Researcher: The target is an HTH HARE-type domain-containing protein from Actinomycetota.

Target sequence: MSDAVELANPDEVVLAQEYLNLKGRVSEGRERADRLRRLAEHLDEQASKDEHALNELEGALGMAAQLQIEQLDKELGGKRLQEIAVEVLSREVKPGQAVHYRDWYALLRAAGYRARGKDPLASFLAQINRADRIEPVGARSGRYRLRVA

Starting minibinder: NRRRKRRKFEIFQRALSAFAAALELAGDDEELFDLAMTSFQADLAAGGITEDEKDLFLELGDNPSDDDFD

Predicted starting complex, target first:
């Protein structure tokens, strides 16, 4: 009988192989995660440097960027966006007068508001098409007005 | 279910991004604007997104937390 008697039975060999395989997969997974984390940190550093350079350039160009920053505090989404958009339209445009949706959003921006999200103008449009008090003018114009009650 | 609502949000975000791109291409062209609007509404319908879900997703913007899908 060889000294190989200490070799595990077939079930123990299979379990040992599974253990080593899983251990290797854990180690590889952790190394991959660490590399990704380091890459993310590097990208954050590059963005911070670019942001600093941008701020210095904006300072040299004057006050315009600071006015935009002051307006960013008034983000709107959902039904609140719709409510404010209708209120701005009723205040700034004569009853019955049509406005293009880009000009309407510009009025919203001038009043100190913006739509939430990466695509603010699209978000604005998506929400105002639910507004009961608003009707499109012409089938294909992108122009809107307050409904006449 | 939270997983189903998050999947709908992802569908919504993709549709909204496509809508934004279509609006940029349309500019002031009325026929292209109509097509963009119709296409966006079709995308939402295909995703099974209700009007109430659209309201919610627009309120969330592009950076929701996990708790927003309760």
């Amino acid at each position: 009988m060889s000294d190989a008697v200490e070799l595990a039975n077939p079930d123990e060999v299979v379990l040992a192989q599974e253990y080593l395989n899983l251990k290797g997969r854990v180690s590889e997974g952790r190394e991959r995660a660490d590399r990704l984390r380091r890459l993310a940190e590097h990208l954050d550093e590059q963005a911070s440097k670019d942001e600093h350079a941008l701020n210095e350039l904006e300072g040299a160009l004057g006050m315009a960027a600071q006015l935009q920053i002051e307006q960013l505090d008034k983000e709107l989404g959902g039904k609140r966006l719709q409510e404010i958009a209708v209120e701005v339209l009723s205040r700034e445009v004569k009853p019955g007068q049509a406005v293009h949706y880009r000009d309407w959003y510009a009025l919203l921006r001038a009043a100190g508001y913006r739509a939430r999200g990466k695509d603010p103008l699209a978000s604005f449009l998506a929400q105002i098409n639910r507004a009961d008090r608003i009707e499109p003018v012409g089938a294909r114009s992108g122009r809107y007005r307050l409904r006449v009650a | 279910n939270r997983r189903r609502k998050r999947r709908k949000f992802e569908i919504f975000q993709r549709a909204l991004s496509a809508f934004a791109a279509a609006l940029e291409l349309a500019g002031d062209d009325e026929e292209l604007f109509d097509l963009a609007m119709t296409s966006f509404q079709a995308d939402l319908a295909a995703g099974g997104i209700t009007e109430d879900e659209k309201d919610l997703f627009l309120e969330l913007g592009d950076n929701p937390s996990d708790d927003d899908f309760d």

Modeller: All structures and binding changes here are computed predictions, not observations.

Researcher: Were the binder to carry Phe40Ile/Glu51Gly, how would it fare?

Modeller: Likely worse than the starting design. Phe40 rests against target Ala126, and Glu51 forms a salt bridge with target Arg130. Isoleucine is smaller than the ring it replaces and glycine cannot pair with a charge, so either could matter, but the variant has no reliable pose to inspect.

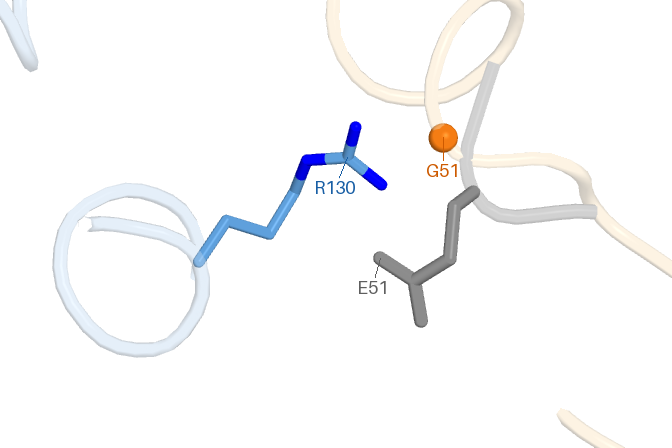
Glu51Gly overlaid on the earlier pose near Arg130, with the old side chain gray, the new one orange and target residues blue. Throughout, dashed lines are the polar contacts of just the one model drawn; the discussion ignores those that don't recur across predictions.

Researcher: Is the Ala20Met variant worse at binding than the running best?

Modeller: Yes, it is predicted to be worse. Ala20, on the binder's first helix, lies against target Asp119. With methionine the binding arrangement becomes uncertain, perhaps because only a small side chain fits there.

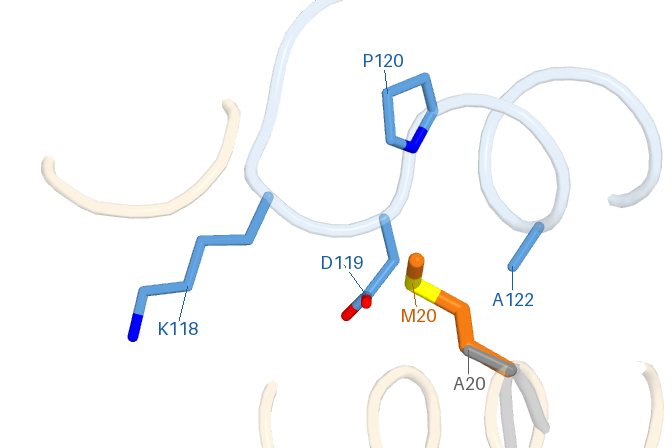
Ala20Met overlaid on the earlier pose beside target Lys118, Asp119, Pro120 and Ala122.

Researcher: How would you describe the impact of Glu30Gln/Leu58Thr on binding?

Modeller: Negative, most likely. Glu30 touches target Arg140 and Ser141, while Leu58 covers target Ser123, Ala126 and Gln127. Losing a charge beside arginine or shrinking that nonpolar cover could hurt, though the variant's placement is too doubtful to say.

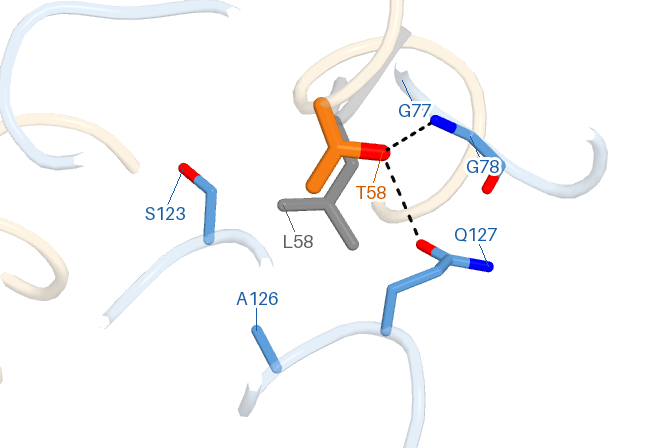
Leu58Thr near target Ser123, Ala126 and Gln127.

Researcher: How would a binder with Lys54Gln/Leu58Phe compare?

Modeller: It is predicted to bind far better, and becomes the running best. On the third helix, Lys54 hydrogen-bonds to target Asn129 and the Ala126 backbone, but sits against the like-charged Arg130. Neutral Gln54 hydrogen-bonds to that arginine instead, plausibly relieving repulsion. Phe58 keeps target Ala126 and Gln127 but loses Ser123. Elsewhere, binder Ala21 reaches target Leu43, and binder Gly27 gains a backbone hydrogen bond with target Arg102. Neither mutation can take sole credit.

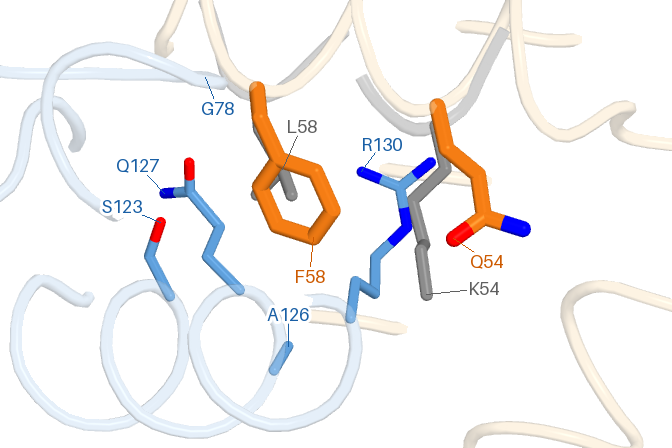
Lys54Gln/Leu58Phe near target Ala126, Gln127 and Arg130, with the old binder overlaid on the new pose.

Researcher: Does Leu25Ser/Glu51Asp/Asp55Gln bind worse than that?

Modeller: No, it is expected to bind better, and all three mutations carry forward. The shorter Asp51 preserves the salt bridge to target Arg130, while position 55 trades its own salt bridge with that arginine for a hydrogen bond. Ser25 gives up leucine's contacts with target Leu36 and Leu39, and binder Ala21 leaves target Leu43. Binder Phe58 now reaches Arg130, but the contacts do not clearly explain the gain.

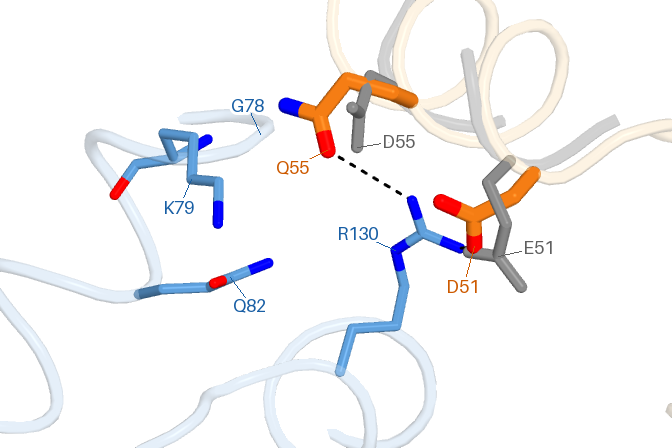
Glu51Asp and Asp55Gln near target Lys79, Gln82 and Arg130.

Researcher: What is the impact of Leu23Thr/Gln54Lys?

Modeller: Strongly negative, most likely. Leu23 nestles against target Ala122 and Leu125, and threonine offers less nonpolar surface. Lysine also replaces the hydrogen-bonding Gln54 with a positive charge near target Arg130. Both explanations are inferences, since no dependable pose emerges.

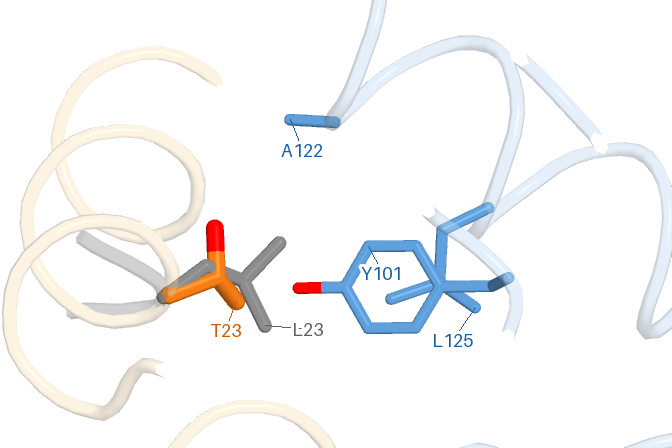
Leu23Thr overlaid on the earlier pose near target Tyr101, Ala122 and Leu125.

Researcher: How would the binder fare with Leu16Met/Phe33Asp?

Modeller: Likely far worse. Met16 keeps leucine's contacts with target Ala122 and Ser123. Phe33, on the second helix, fits among target Tyr101, Leu125, Arg140 and Gly142, whereas aspartate reaches only Tyr101, albeit with a hydrogen bond. Binder Asp28 also loses its salt bridge to target Arg102. I suspect the missing ring, though it is not changed alone.

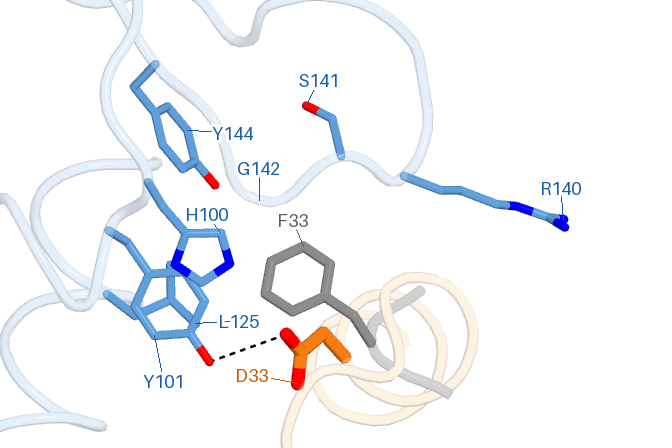
Phe33Asp among target Tyr101, Leu125, Arg140 and Gly142.

Researcher: Is the Phe58Leu variant worse than the running best?

Modeller: No, it is predicted to be better, so the restored leucine carries forward. It retains target Ala126 and Gln127 and lets go of Arg130. Binder Gln55 gains a hydrogen bond to target Gln127, and binder Glu59 one to the target's Lys79 backbone, although binder Gly27 and Asp28 lose their links to target Arg102. The smaller side chain may let its neighbours settle closer. This also hints that Gln54 drove the earlier gain, though the surrounding sequence has since changed.

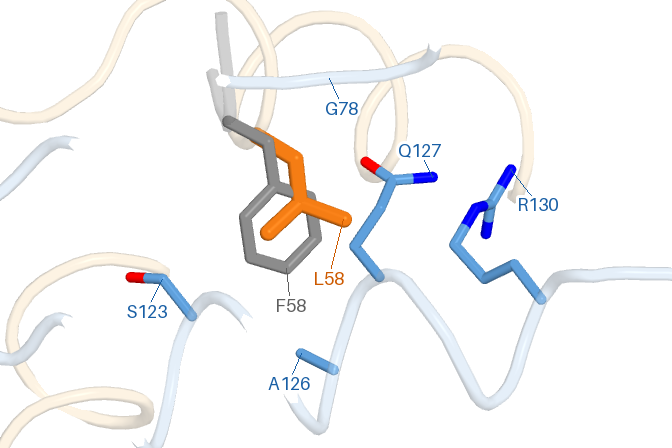
Phe58Leu near target Ala126, Gln127 and Arg130.

Researcher: How would you describe the effect of Gln55Met?

Modeller: The prediction is sharply negative. Gln55 touches target Lys79 and hydrogen-bonds to Gln127 and Arg130. Methionine meets target Gly78 and Arg130 without those bonds, and binder Glu59 loses its hold on target Gly78 and Lys79. The side chains are similar in size, so the polar amide seems to be what counts.

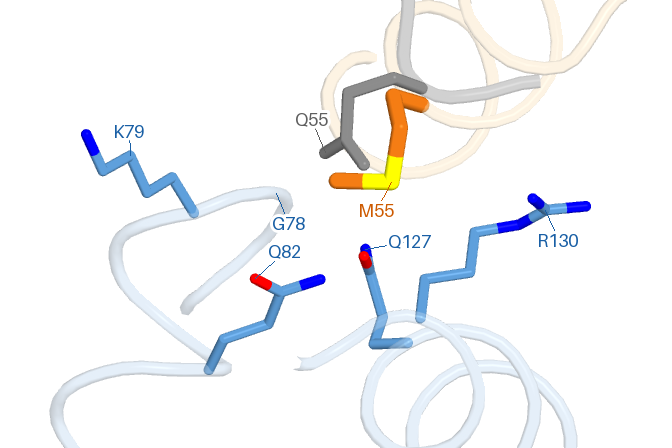
Gln55Met near target Gly78, Lys79, Gln127 and Arg130.

Researcher: Suppose the next step brings Phe40Leu/Leu58Gln. How does it compare?

Modeller: It likely binds far worse. Phe40 and Leu58 both lean on target Ala126. Leu40 only grazes it, and Gln58 touches just target Gln127. Together they probably leave the alanine's methyl group poorly covered.

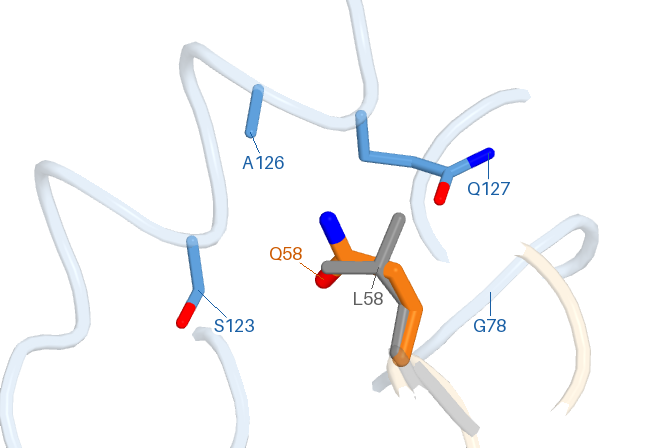
Leu58Gln near target Ala126 and Gln127, with the old binder overlaid on the new pose.

Researcher: Is Glu30Asn/Gln54Trp a weaker binder than the running best?

Modeller: Yes, far weaker in the predictions. Glu30 has a salt bridge to target Arg143; neutral Asn30 instead hydrogen-bonds to the target's Arg140 backbone. Trp54 lies against target Arg130 without glutamine's hydrogen bond, and binder Glu59 loses its bond to target Lys79. The cost could come from either site.

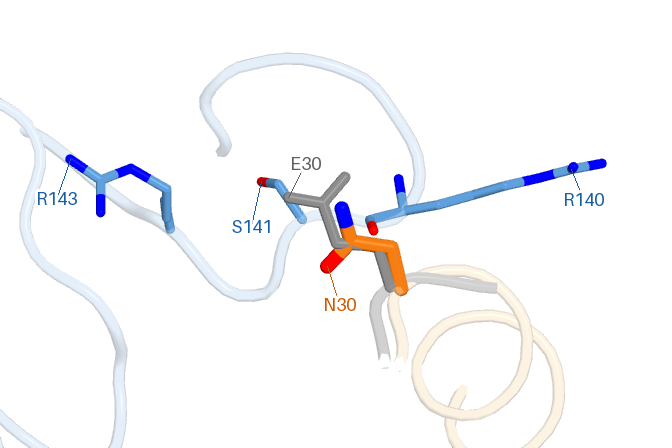
Glu30Asn near target Arg140, Ser141 and Arg143.

Researcher: What impact does Ala20Phe/Gly27Ala/Met37Phe have?

Modeller: Most likely a large negative one. Ala20 sits against target Asp119, Gly27 in a binder loop brushes target Arg102, and Met37 touches target Asn129. Each mutation adds bulk, and the variant cannot be placed with confidence. Crowding at position 20 would fit the methionine result, but the others may contribute.

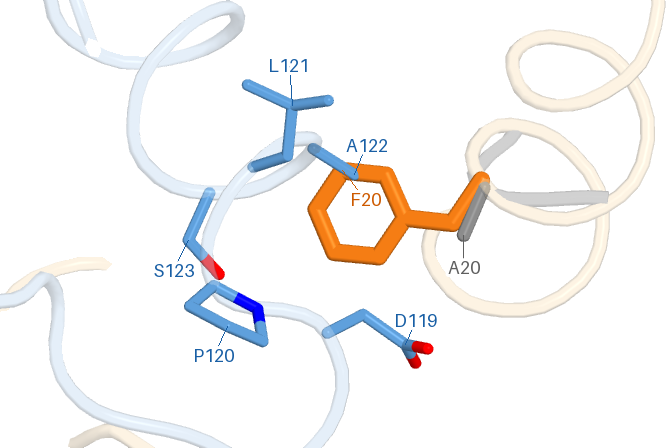
Ala20Phe overlaid on the earlier pose near target Asp119, Pro120 and Ala122.

Researcher: Were the binder to carry Glu30Asp/Gln41Thr/Leu58Phe, where would it stand?

Modeller: Likely below the running best. Asp30 keeps the charge but loses the salt bridge to target Arg143, touching Arg140 instead, so reach may matter. Position 41 has no lasting target contact either way. Phe58 regains target Arg130 and binder Gly27 regains target Arg102, but binder Gln55 and Glu59 lose their bonds to target Gln127 and Lys79, mirroring the Phe58Leu step.

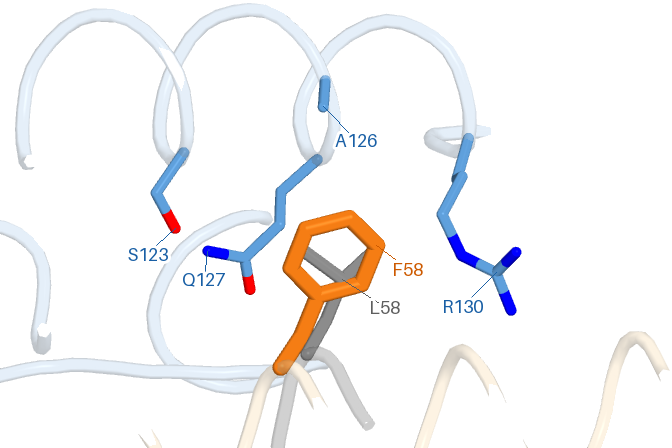
Leu58Phe near target Ala126, Gln127 and Arg130.

Researcher: Is Ala20Met/Glu59His/Asp62Glu worse at binding?

Modeller: Yes, it is modelled as far worse, with no trustworthy pose. In the running best, Ala20 meets target Asp119, Glu59 engages target Gly78, Lys79 and Arg116, and Asp62 rests on target Gly117 and Lys118. Ala20Met is unfavorable alone in the starting design, so the other mutations are hard to judge.

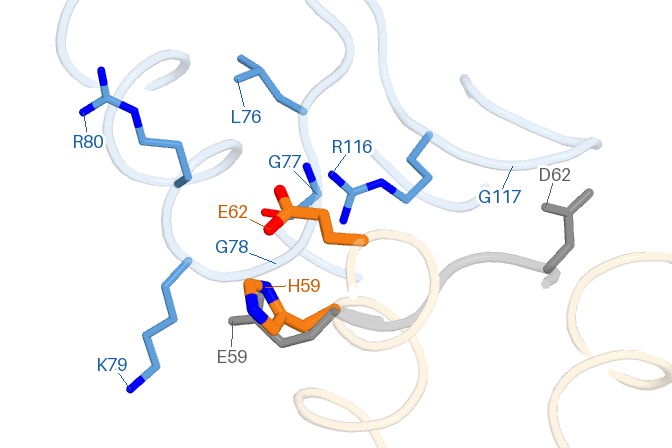
Glu59His and Asp62Glu overlaid on the earlier pose near target Gly78, Lys79, Arg116 and Gly117.

Researcher: How would you describe the impact of Phe33His/Glu59Lys?

Modeller: Heavily negative, most likely. His33 stays against target Tyr101 and adds a hydrogen bond to the Gly142 backbone, but loses phenylalanine's contacts with Leu125 and Arg140. Lys59 keeps a backbone hydrogen bond with target Arg116 while losing Gly78 and Lys79. As with Asp33, a new hydrogen bond does not rescue the variant.

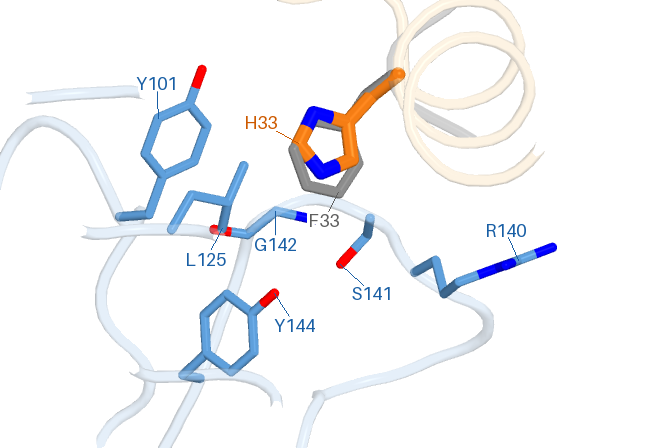
Phe33His among target Tyr101, Leu125, Ser141 and Gly142.

Researcher: How would the binder do with Phe19Leu/Leu23Phe/Glu24Asp?

Modeller: Likely far worse. Phe19 and Leu23 each contact target Ala122 and Leu125. Leu19 loses Leu125, and Phe23 trades Ala122 for target Tyr101. Position 24 only skims target Arg102 with either acid. Moving the ring along the helix may spoil the fit despite keeping the surface nonpolar.

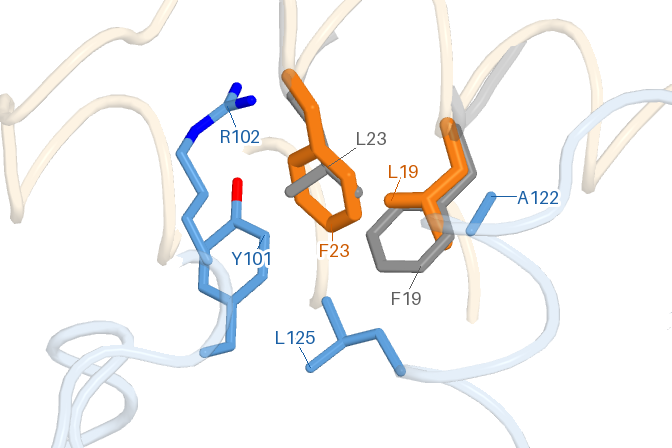
Phe19Leu and Leu23Phe near target Tyr101, Ala122 and Leu125, with the old binder overlaid on the new pose.

Researcher: Is Glu59Lys alone worse than the running best?

Modeller: Yes, predicted binding is worse. The backbone bond with target Arg116 survives, but the Gly78 contact and the bond to the Lys79 backbone go. A positive side chain probably suits this basic region poorly. The drop is smaller than with Phe33His included, suggesting that histidine has its own cost.

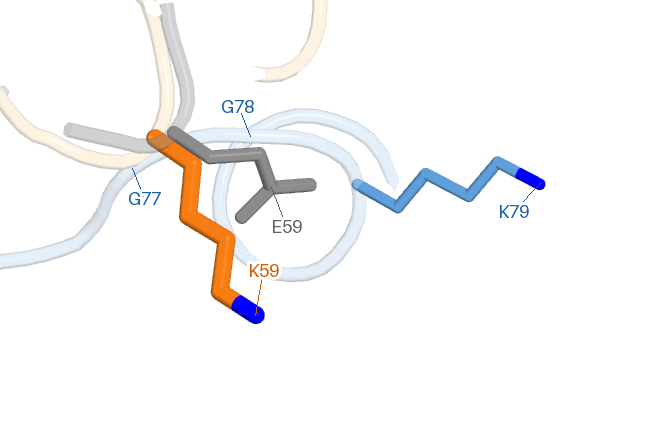
Glu59Lys near target Gly77, Gly78 and Lys79.

Researcher: And what is the impact of Leu23Ile?

Modeller: Negligible, most likely, so Leu23 stays. Isoleucine keeps target Ala122, Leu125 and the backbone bond with Arg102. It adds target Tyr101, and binder Gly27 bonds to Arg102, without a clear benefit. A nonpolar side chain of this size seems sufficient.

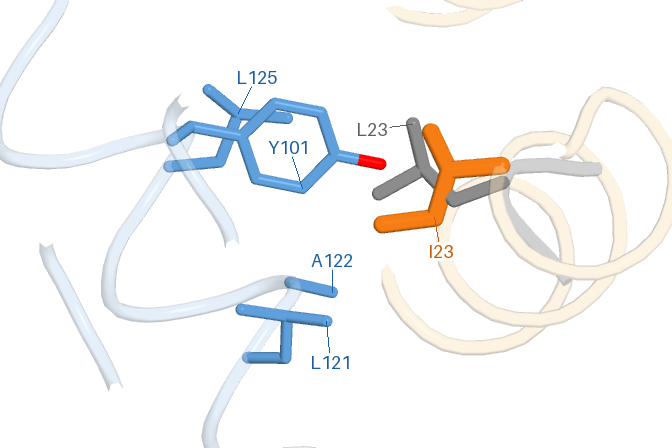
Leu23Ile near target Tyr101, Ala122 and Leu125.

Researcher: Which design is best overall?

Modeller: The one from the Phe58Leu step, which differs from the start by Leu25Ser/Glu51Asp/Lys54Gln/Asp55Gln. It is predicted to bind far better than the start, with a confidently modelled interface.

Final sequence: NRRRKRRKFEIFQRALSAFAAALESAGDDEELFDLAMTSFQADLAAGGITDDEQQLFLELGDNPSDDDFD

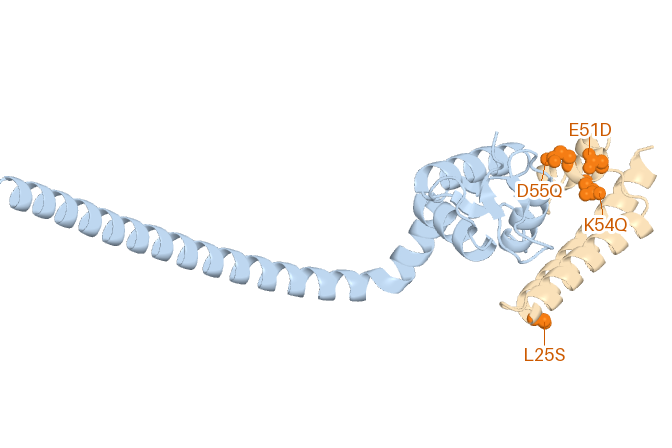
The final complex, with the target pale blue, the binder pale orange and side chains that differ from the start as orange spheres.

Researcher: What does this target want from a binder?

Modeller: The predictions favor nonpolar cover over target Ala122, Leu125 and Ala126, supplied by binder Leu16, Phe19, leucine or isoleucine at 23, Phe33, Phe40 and Leu58, with a small Ala20 against target Asp119. Around that core, they favor acids and amides facing the target's basic residues: binder Asp51, Gln54 and Gln55 at Arg130, Glu30 at Arg143, Asp34 at Arg140, and Glu59 at the Lys79 backbone.

The single mutations argue against bulk at binder position 20, a nonpolar residue at 55, phenylalanine at 58 and a positive charge at 59. Less certainly, because these changes come in combinations, the predictions also disfavor polar replacements at 23, 33 and 58, smaller side chains at 19, 30 and 40, and lysine or tryptophan at 54.